# Refining an antibody Fv against an acyl carrier protein

A phenylalanine projects from a helix of this Hyphomicrobiales acyl carrier protein, amid a site of hydrophobic and charged side chains. An antibody Fv facing it was altered in steps, each compared with the parent sequence, the best design up to then. All structures and binding changes were computed from modelled interfaces, and none was measured.

Target: MQLYNIIGKVLGVDPATLSEDSNAQNTPKWDSLRHIEVVFAMESAFHVRFTMPEIASLRNLGDIRKLLLSKNVRLNEPENQRRVA

Starting Fv, numbered sequentially along each chain: VH: QVQLVQSGAEVKETGESLNISCKVSGNSVRFGGNSWVRQMPGNGLEWMGRIYIVISVANYRPSFQGHVTISADKSTSTAYLQWRSLKASDTAMYYCAREVAVVNPSGYLVGIIEIWGQGTMVTVSS VL: EIVMTQSPLTLPVTPGAPASISCRSSQSLLESKGGITFDWYLQKPGQSPQLLIYLISNRYSGVPDRFSGSGSGTDFTLKISRVEAEDVGVYYCMQLYDTADFGQGTRLEIK

Structure prediction before any mutation:
């Protein structure tokens, strides 16, 4: 299970619509409550813990990936990318 | 108020399959995992594993890995504990329990087990 | 996996007297991991377990103030300042991170 699939399940969106730039402003259903749910799902799925300052610093999905990498989580490269430039 | 309602008591024979359930109801919080805890007759509590229902990710205590399956149905907010082939040693009370998210003094977002179901008694005769 | 060792395993108490239950973890639960919890549960006779104390020292909603928790590192304590008849049951310590580990339980009994 990869990062985009987990986030898609939490948000109720198709993972294929997600990209590294996805955030609460450009992704339907990604509000502040869903944001905390995404973070807790990441903790649960990847066996890590985040501080509230770390959570507050997240601006987009790419930042979530970077935070996971900083916690020594191994992730596959992004396979789902937005096709709109 | 969140509530956990478990399926009813089961009387089974060795070798039979079994699926017991735990439904999360109430004005639900979508955070947190759902744990399964075994209590063998006259014994203490043993954590078996948990599942985060929304994403269907389960993790197990190693001693239970491969002996039971923990699964979920997001649409009904229900967690399941399943055996393919019961043993007499599976006779026990099985509780489900739900985490709530809190922030600990160090600032971490963590889960604590807050609410417990009523238990499902499983009796397996030879 | 962390082994949680409780003492005593059986605790007979005169009504109104204080009680103290100890829990020792096989590894330090200090903030070096950052996200470990330590909690206390009570299972009254014939009932499901219920949360008493979370994150070492926080009383859960509805828990009387005669219950208190303390500790750090590997050593944790639950105290009951004045035991009442309704406090009878089995007390469990527990730690939670990826997996959960319960102590063996301490049966509190009224003499």
């Amino acid at each position: 299970m990869q990062l985009y699939n987990i986030i898609g399940k939490v948000l109720g969106v198709d993972p294929a619509t997600l990209s590294e730039d996805s955030n609460a402003q450009n992704t339907p259903k990604w509000d502040s409550l869903r944001h905390i749910e995404v973070v807790f799902a990441m903790e649960s799925a990847f066996h890590v813990r985040f501080t509230m300052p770390e959570i507050a610093s997240l601006r987009n999905l790419g930042d979530i990936r970077k935070l996971l990498l900083s916690k020594n989580v191994r992730l596959n490269e992004p396979e789902n990318q937005r096709r709109v430039a | 108020q969140v509530q956990l309602v478990q399926s009813g008591a089961e009387v089974k024979e060795t070798g039979e399959s079994l699926n017991i359930s735990c439904k999360v109801s109430g004005n639900s919080v979508r955070f947190g995992g759902n744990s399964w805890v075994r209590q063998m007759p006259g014994n203490g509590l043993e954590w078996m594993g948990r599942i985060y229902i929304v994403i269907s990710v389960a993790n197990y205590r190693p001693s239970f890995q491969g002996h039971v399956t923990i699964s979920a149905d997001k649409s009904t907010s229900t967690a399941y504990l399943q055996w393919r082939s019961l043993k007499a040693s599976d006779t026990a009370m099985y509780y489900c329990a739900r985490e709530v998210a809190v922030v600990n003094p160090s600032g971490y977002l963590v889960g604590i087990i807050e609410i417990w179901g009523q238990g499902t008694m499983v009796t397996v005769s030879s | 996996e962390i082994v949680m060792t409780q003492s005593p395993l059986t605790l007979p108490v005169t009504p109104g007297a204080p009680a103290s239950i100890s829990c020792r973890s096989s590894q330090s639960l200090l903030e070096s991991k950052g996200g470990i919890t330590f909690d206390w549960y009570l299972q009254k006779p014939g009932q499901s377990p219920q949360l008493l104390i979370y994150l070492i020292s926080n009383r859960y909603s509805g828990v009387p103030d005669r219950f208190s928790g303390s500790g750090s590192g590997t050593d944790f304590t639950l105290k009951i300042s004045r035991v009442e008849a309704e406090d009878v049951g089995v007390y469990y310590c527990m730690q939670l991170y990826d997996t959960a580990d319960f102590g063996q339980g301490t049966r509190l009994e009224i003499k």

## Step 1: Heavy-chain Tyr52→Leu and Val54→Ile

In CDR-H2, Tyr52 lay against target Phe40, and Val54 against target Val10. Predicted affinity increased, and the variant became the parent sequence. Leu52 met target Ala41, Ile54 kept Val10, and heavy-chain Arg50 traded its proximity to target Arg49 for a hydrogen bond with target Ser44. Relief of that charge repulsion may have helped.

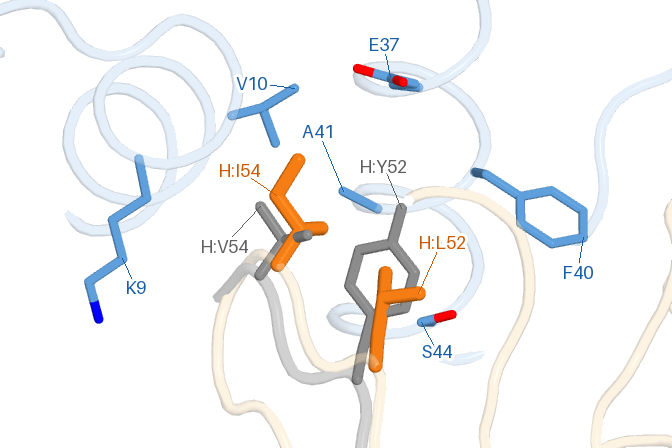
Heavy-chain Tyr52→Leu and Val54→Ile (old side chains gray, new orange) beside target Val10, Phe40 and Ala41 (blue). Throughout, dashed lines are the polar contacts of just the one model drawn; the text goes by what most predictions agree on, which may be fewer bonds.

## Step 2: Heavy-chain Ile55→Asp and Gly111→Glu

Ile55 in CDR-H2 rested on target Ile6, Lys9 and Ala41, while Gly111 in CDR-H3 grazed target Phe40. The pair was predicted to destabilize the complex and was dropped. Glu111 reached Phe40, but Asp55 kept only Lys9, and heavy-chain Lys74 lost its hydrogen bond to that residue's backbone. Carboxylates probably suited these nonpolar surfaces poorly.

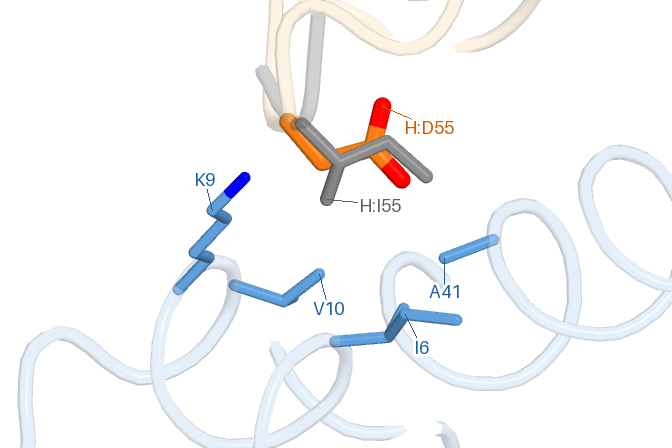
Heavy-chain Ile55→Asp with target Ile6, Lys9 and Ala41.

## Step 3: Heavy-chain Gly32→Pro and Leu109→His

Gly32 in CDR-H1 brushed target Phe40. Leu109 in CDR-H3 contacted target Phe40 and Ile55 and shared a backbone hydrogen bond with target Phe50. The variant was predicted to bind far worse and had no reliable pose. Proline may have strained its loop, or polar histidine may have disrupted the hydrophobic packing.

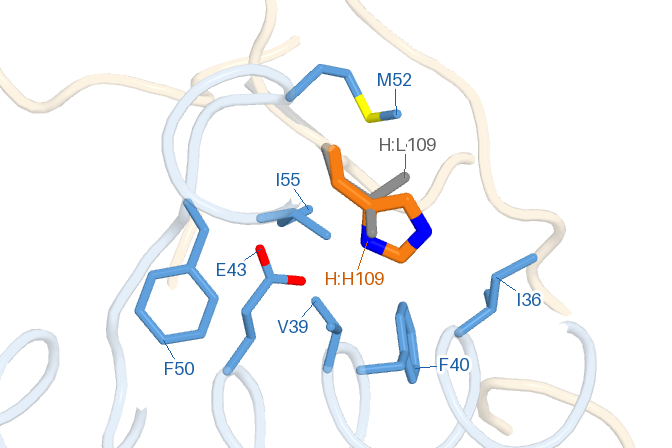
Heavy-chain Leu109→His with target Phe40, Phe50 and Ile55.

## Step 4: Heavy-chain Ile55→Tyr, Tyr108→Trp and Val110→Tyr

Ile55 sat on target Ile6, Lys9 and Ala41. In CDR-H3, Tyr108 lay along target Arg49, Phe50 and Thr51, and Val110 skimmed Phe40 and Arg49. Predicted affinity decreased sharply, and the complex could not be modelled with confidence. Every swap added bulk, so crowding was a plausible cause.

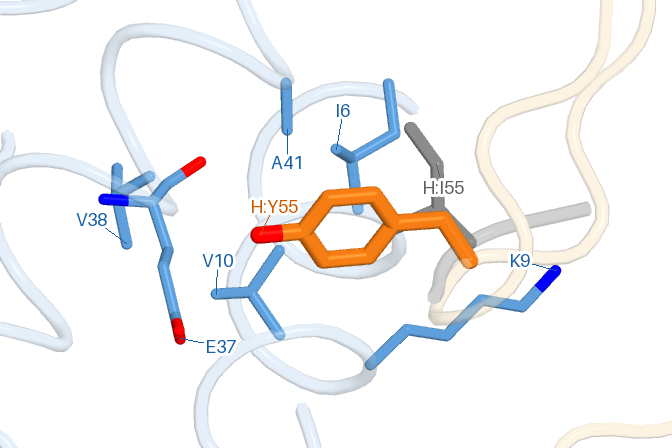
Heavy-chain Ile55→Tyr, laid onto the earlier design's pose, near target Ile6, Lys9 and Ala41.

## Step 5: Heavy-chain Leu52→Asn and light-chain Leu96→Arg

Leu52 touched target Ala41, while Leu96 in CDR-L3 had no lasting target contact. These swaps were predicted to stabilize the complex and were carried forward. Asn52 only grazed target Ala41 and Ser44, and Arg96 approached the like charge of target Arg49. The contacts did not explain the gain.

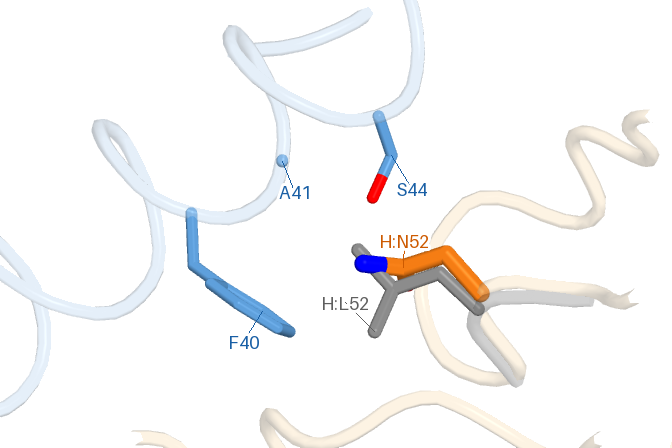
Heavy-chain Leu52→Asn with target Phe40, Ala41 and Ser44.

## Step 6: Heavy-chain Val29→Ser, Pro105→Ala and Gly111→Thr

Val29 in CDR-H1 and Pro105 in CDR-H3 made no steady contact, and Gly111 scarcely reached target Phe40. The variant was predicted to bind better and became the parent sequence. Ser29 and Ala105 stayed clear of the target, while Thr111 settled against Phe40. Heavy-chain Arg30 gained target Leu33, and heavy-chain Leu109 exchanged target Val39 for Met52. Threonine may have filled a gap, though the other swaps could have adjusted the loops.

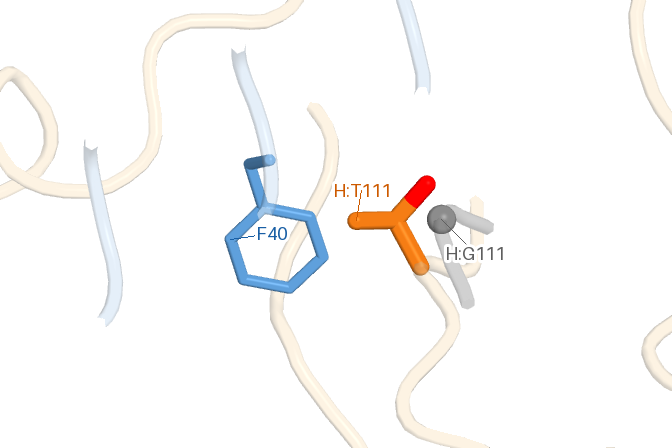
Heavy-chain Gly111→Thr with target Phe40.

## Step 7: Heavy-chain Gly33→Tyr and light-chain Lys33→Asp

Neither residue, each in its chain's first CDR, had a steady target contact. The swaps were predicted to destabilize the complex severely. Tyr33 met target Phe40 and Ser44 and hydrogen-bonded to the Phe40 backbone, while Asp33 brushed target Arg49. However, heavy-chain Arg50 lost its bond to Ser44, and heavy-chain Arg30 neared positively charged target Arg34. The new ring may have disturbed its neighbours.

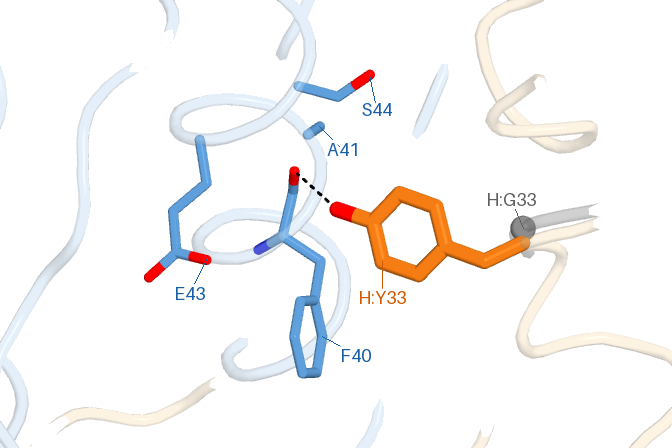
Heavy-chain Gly33→Tyr with target Phe40 and Ser44.

## Step 8: Heavy-chain Arg30→Ile and Ile55→Phe

Arg30 in CDR-H1 lay against target Leu33 and Glu37, and Ile55 against target Ile6, Lys9 and Ala41. A large decrease in predicted affinity followed. Ile30 retained only Leu33. Phe55 shifted to target Val10, Phe40, Ala41 and Ser44, and heavy-chain Ile54 lost Val10. The ring probably fitted isoleucine's niche badly, and removing the positive charge beside Glu37 may have added to the cost.

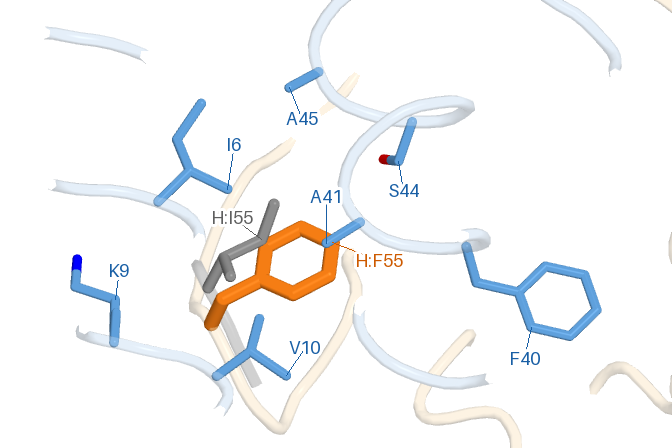
Heavy-chain Ile55→Phe with target Ile6, Val10, Phe40 and Ala41.

## Step 9: Heavy-chain Tyr108→Gln and Thr111→Ser, light-chain Gly34→Ala

Tyr108 covered target Arg49, Phe50 and Thr51, Thr111 touched target Phe40, and Gly34 in CDR-L1 grazed Arg49. This combination was predicted to bind much worse. Ser111 and Ala34 kept similar contacts, but Gln108 hardly reached the target loop, and heavy-chain Phe31 lost Phe40. Losing tyrosine's flat packing surface likely contributed.

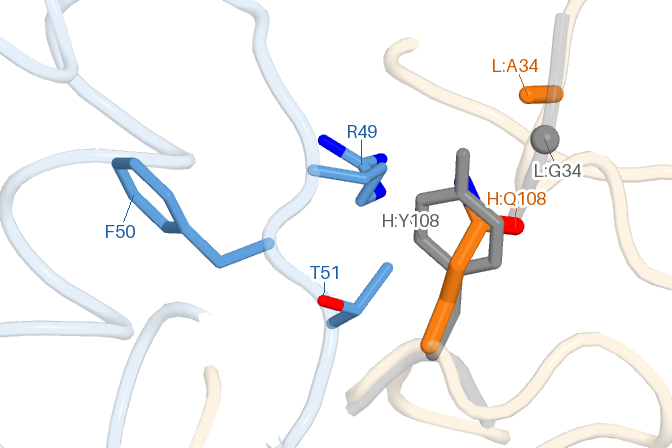
Heavy-chain Tyr108→Gln and light-chain Gly34→Ala with target Arg49, Phe50 and Thr51.

## Step 10: Heavy-chain Ile54→Thr and light-chain Gly35→Leu

Ile54 rested on target Val10, and Gly35 in CDR-L1 skimmed target Arg49. Predicted affinity decreased. Thr54 kept Val10 and hydrogen-bonded to target Glu37, while Leu35 leaned on Arg49. These additions may not have repaid the smaller hydrophobic surface at position 54, or heavy-chain Arg30's approach to target Arg34.

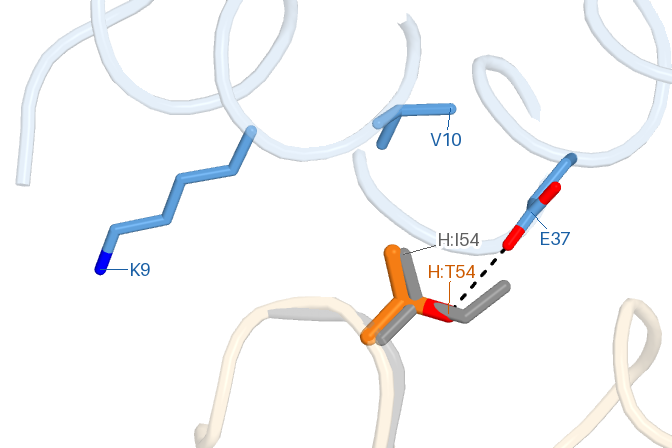
Heavy-chain Ile54→Thr with target Val10 and Glu37.

## Step 11: Heavy-chain Asn52→Gln and light-chain Gly35→Lys

Asn52 lightly touched target Phe40, Ala41 and Ser44, and Gly35 lightly touched target Arg49. The pair was predicted to destabilize the complex greatly, and no dependable pose emerged. Lysine may have been repelled by Arg49, or the longer glutamine may have lacked room.

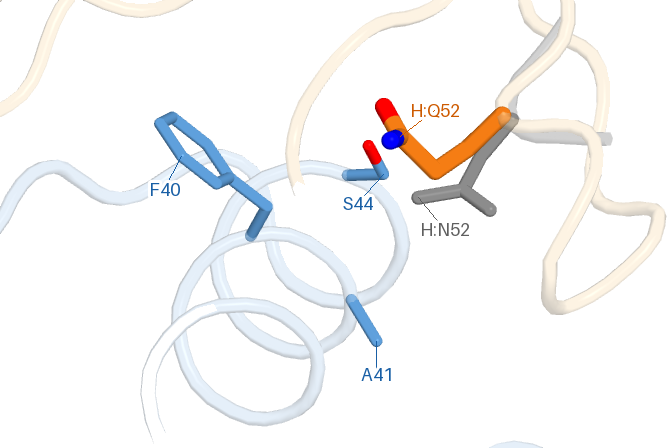
Heavy-chain Asn52→Gln, laid onto the earlier design's pose, near target Phe40, Ala41 and Ser44.

## Step 12: Heavy-chain Arg30→Phe, Phe31→Pro and Tyr108→Ser

Arg30 contacted target Leu33 and Glu37, Phe31 contacted target Leu33, Ile36 and Phe40, and Tyr108 lined the target's Arg49–Thr51 loop. The variant was predicted to bind far worse. Phe30 took over Ile36 and Phe40, Pro31 met Glu37, and Ser108 just brushed Phe50 and Thr51. Moving the ring along CDR-H1 apparently could not offset the lost packing.

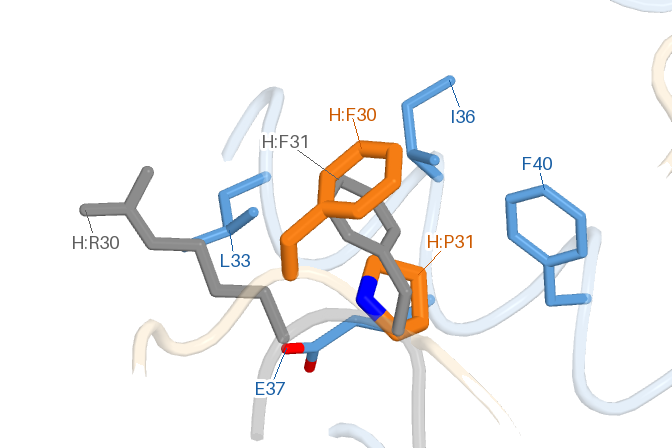
Heavy-chain Phe31→Pro and Arg30→Phe with target Leu33, Ile36, Glu37 and Phe40.

## Step 13: Heavy-chain Asn52→Arg and Gly107→Val

Asn52 grazed target Phe40, Ala41 and Ser44, while Gly107 in CDR-H3 shared a backbone hydrogen bond with target Met52. Predicted affinity decreased steeply. Val107 kept that bond and added packing on Met52, and Arg52 reached Phe40. Yet heavy-chain Arg50 lost target Ser44 and heavy-chain Ile55 lost target Ile6, suggesting that the larger residues had displaced CDR-H2.

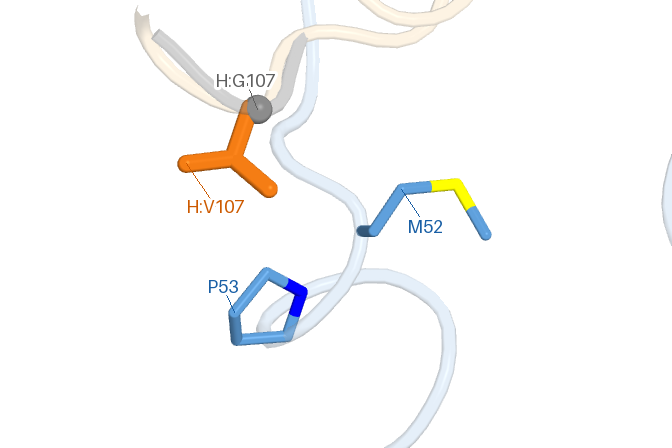
Heavy-chain Gly107→Val with target Met52 and Pro53.

## Step 14: Heavy-chain Ile54→Lys, Ile55→Phe and Leu109→Met

The two isoleucines covered target Ile6, Lys9, Val10 and Ala41. Leu109 nestled among target Phe40, Met52 and Ile55, its backbone bonded to target Phe50. The swaps were predicted to destabilize the complex heavily, leaving its arrangement uncertain. Charge beside Val10 and a ring at position 55 were plausible causes, and methionine's share was unknown.

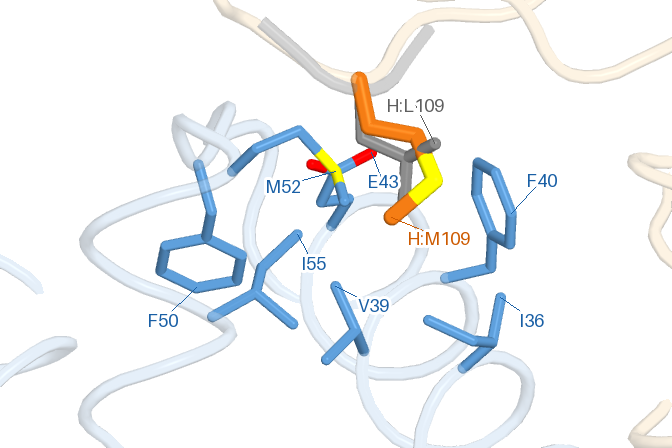
Heavy-chain Leu109→Met with target Phe40, Phe50, Met52 and Ile55.

## Step 15: Heavy-chain Arg30→Ser, Phe31→Met and Asn52→Lys

Arg30 and Phe31 together spanned target Leu33, Ile36, Glu37 and Phe40, while Asn52 skimmed Phe40, Ala41 and Ser44. The variant was predicted to bind much worse and yielded no trustworthy pose. It may have lost CDR-H1's hold on the helix while crowding position 52.

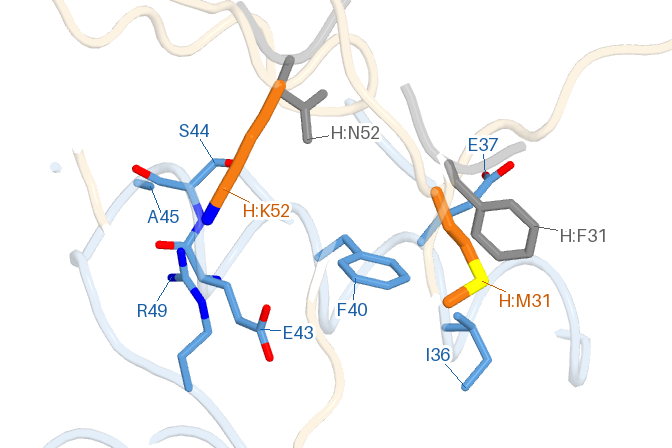
Heavy-chain Phe31→Met and Asn52→Lys, laid onto the earlier design's pose, near target Ile36, Phe40 and Ser44.

## Step 16: Heavy-chain Ser29→Thr, Tyr108→Val and Thr111→Asn

Ser29 had no steady contact, Tyr108 lay along target Arg49, Phe50 and Thr51, and Thr111 met target Phe40. Predicted affinity decreased. Thr29 remained clear of the target and Asn111 kept Phe40, but Val108 only skimmed the loop, probably because it was too short.

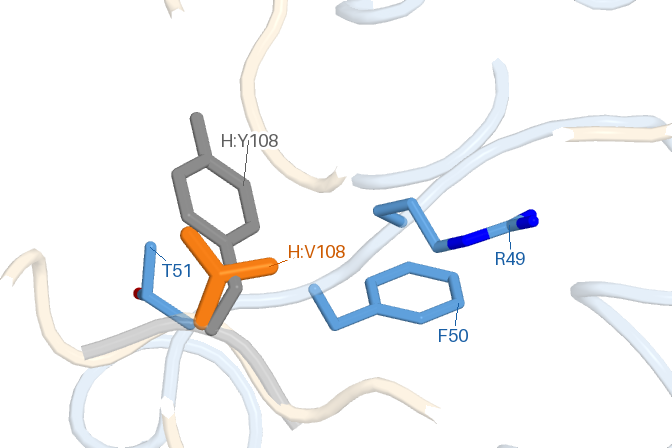
Heavy-chain Tyr108→Val with target Arg49, Phe50 and Thr51.

## The final design

The best design came from step 6 and carried heavy-chain Val29→Ser, Tyr52→Asn, Val54→Ile, Pro105→Ala and Gly111→Thr, plus light-chain Leu96→Arg. It was predicted to bind far better than the start, with moderate confidence in the modelled interface.

Final Fv: VH: QVQLVQSGAEVKETGESLNISCKVSGNSSRFGGNSWVRQMPGNGLEWMGRINIIISVANYRPSFQGHVTISADKSTSTAYLQWRSLKASDTAMYYCAREVAVVNASGYLVTIIEIWGQGTMVTVSS VL: EIVMTQSPLTLPVTPGAPASISCRSSQSLLESKGGITFDWYLQKPGQSPQLLIYLISNRYSGVPDRFSGSGSGTDFTLKISRVEAEDVGVYYCMQRYDTADFGQGTRLEIK

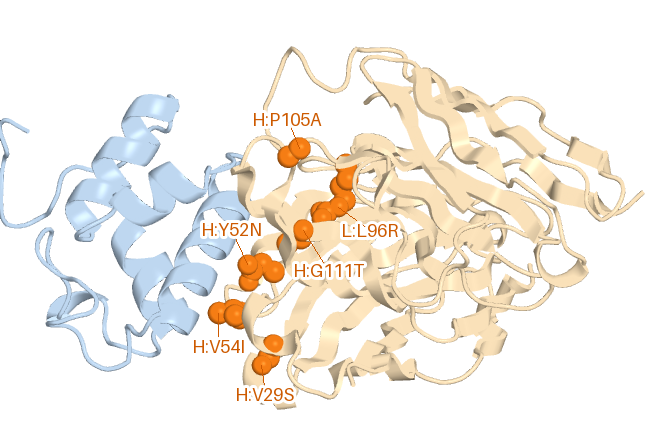
The final complex, with the target pale blue, the binder pale orange and side chains that differ from the start as orange spheres.

## What this target wants

Because swaps always came in groups, preferences at single positions remained inferences. The predictions favored surrounding target Phe40 with heavy-chain Phe31, Ala101, Leu109 and a compact threonine at 111. They also favored branched aliphatic side chains at heavy-chain 54 and 55 for the patch formed by target Ile6, Val10 and Ala41, a short residue at heavy-chain 52, and heavy-chain Arg30 beside target Glu37.

Along the target's loop and the following helix, the favored design kept heavy-chain Tyr108 over Arg49–Thr51, and backbone hydrogen bonds from heavy-chain Gly107 and Leu109 to target Met52 and Phe50. Light-chain Tyr97 met target Arg49, and light-chain Asp98 formed a salt bridge with Arg49 and a hydrogen bond with target His47.

The predictions disfavored variants with rings or an acid at heavy-chain 55, long polar side chains at heavy-chain 52, replacements for heavy-chain Arg30, Phe31, Tyr108 or Leu109, or bulk in place of most loop glycines tried. New contacts tended not to pay when established ones were lost.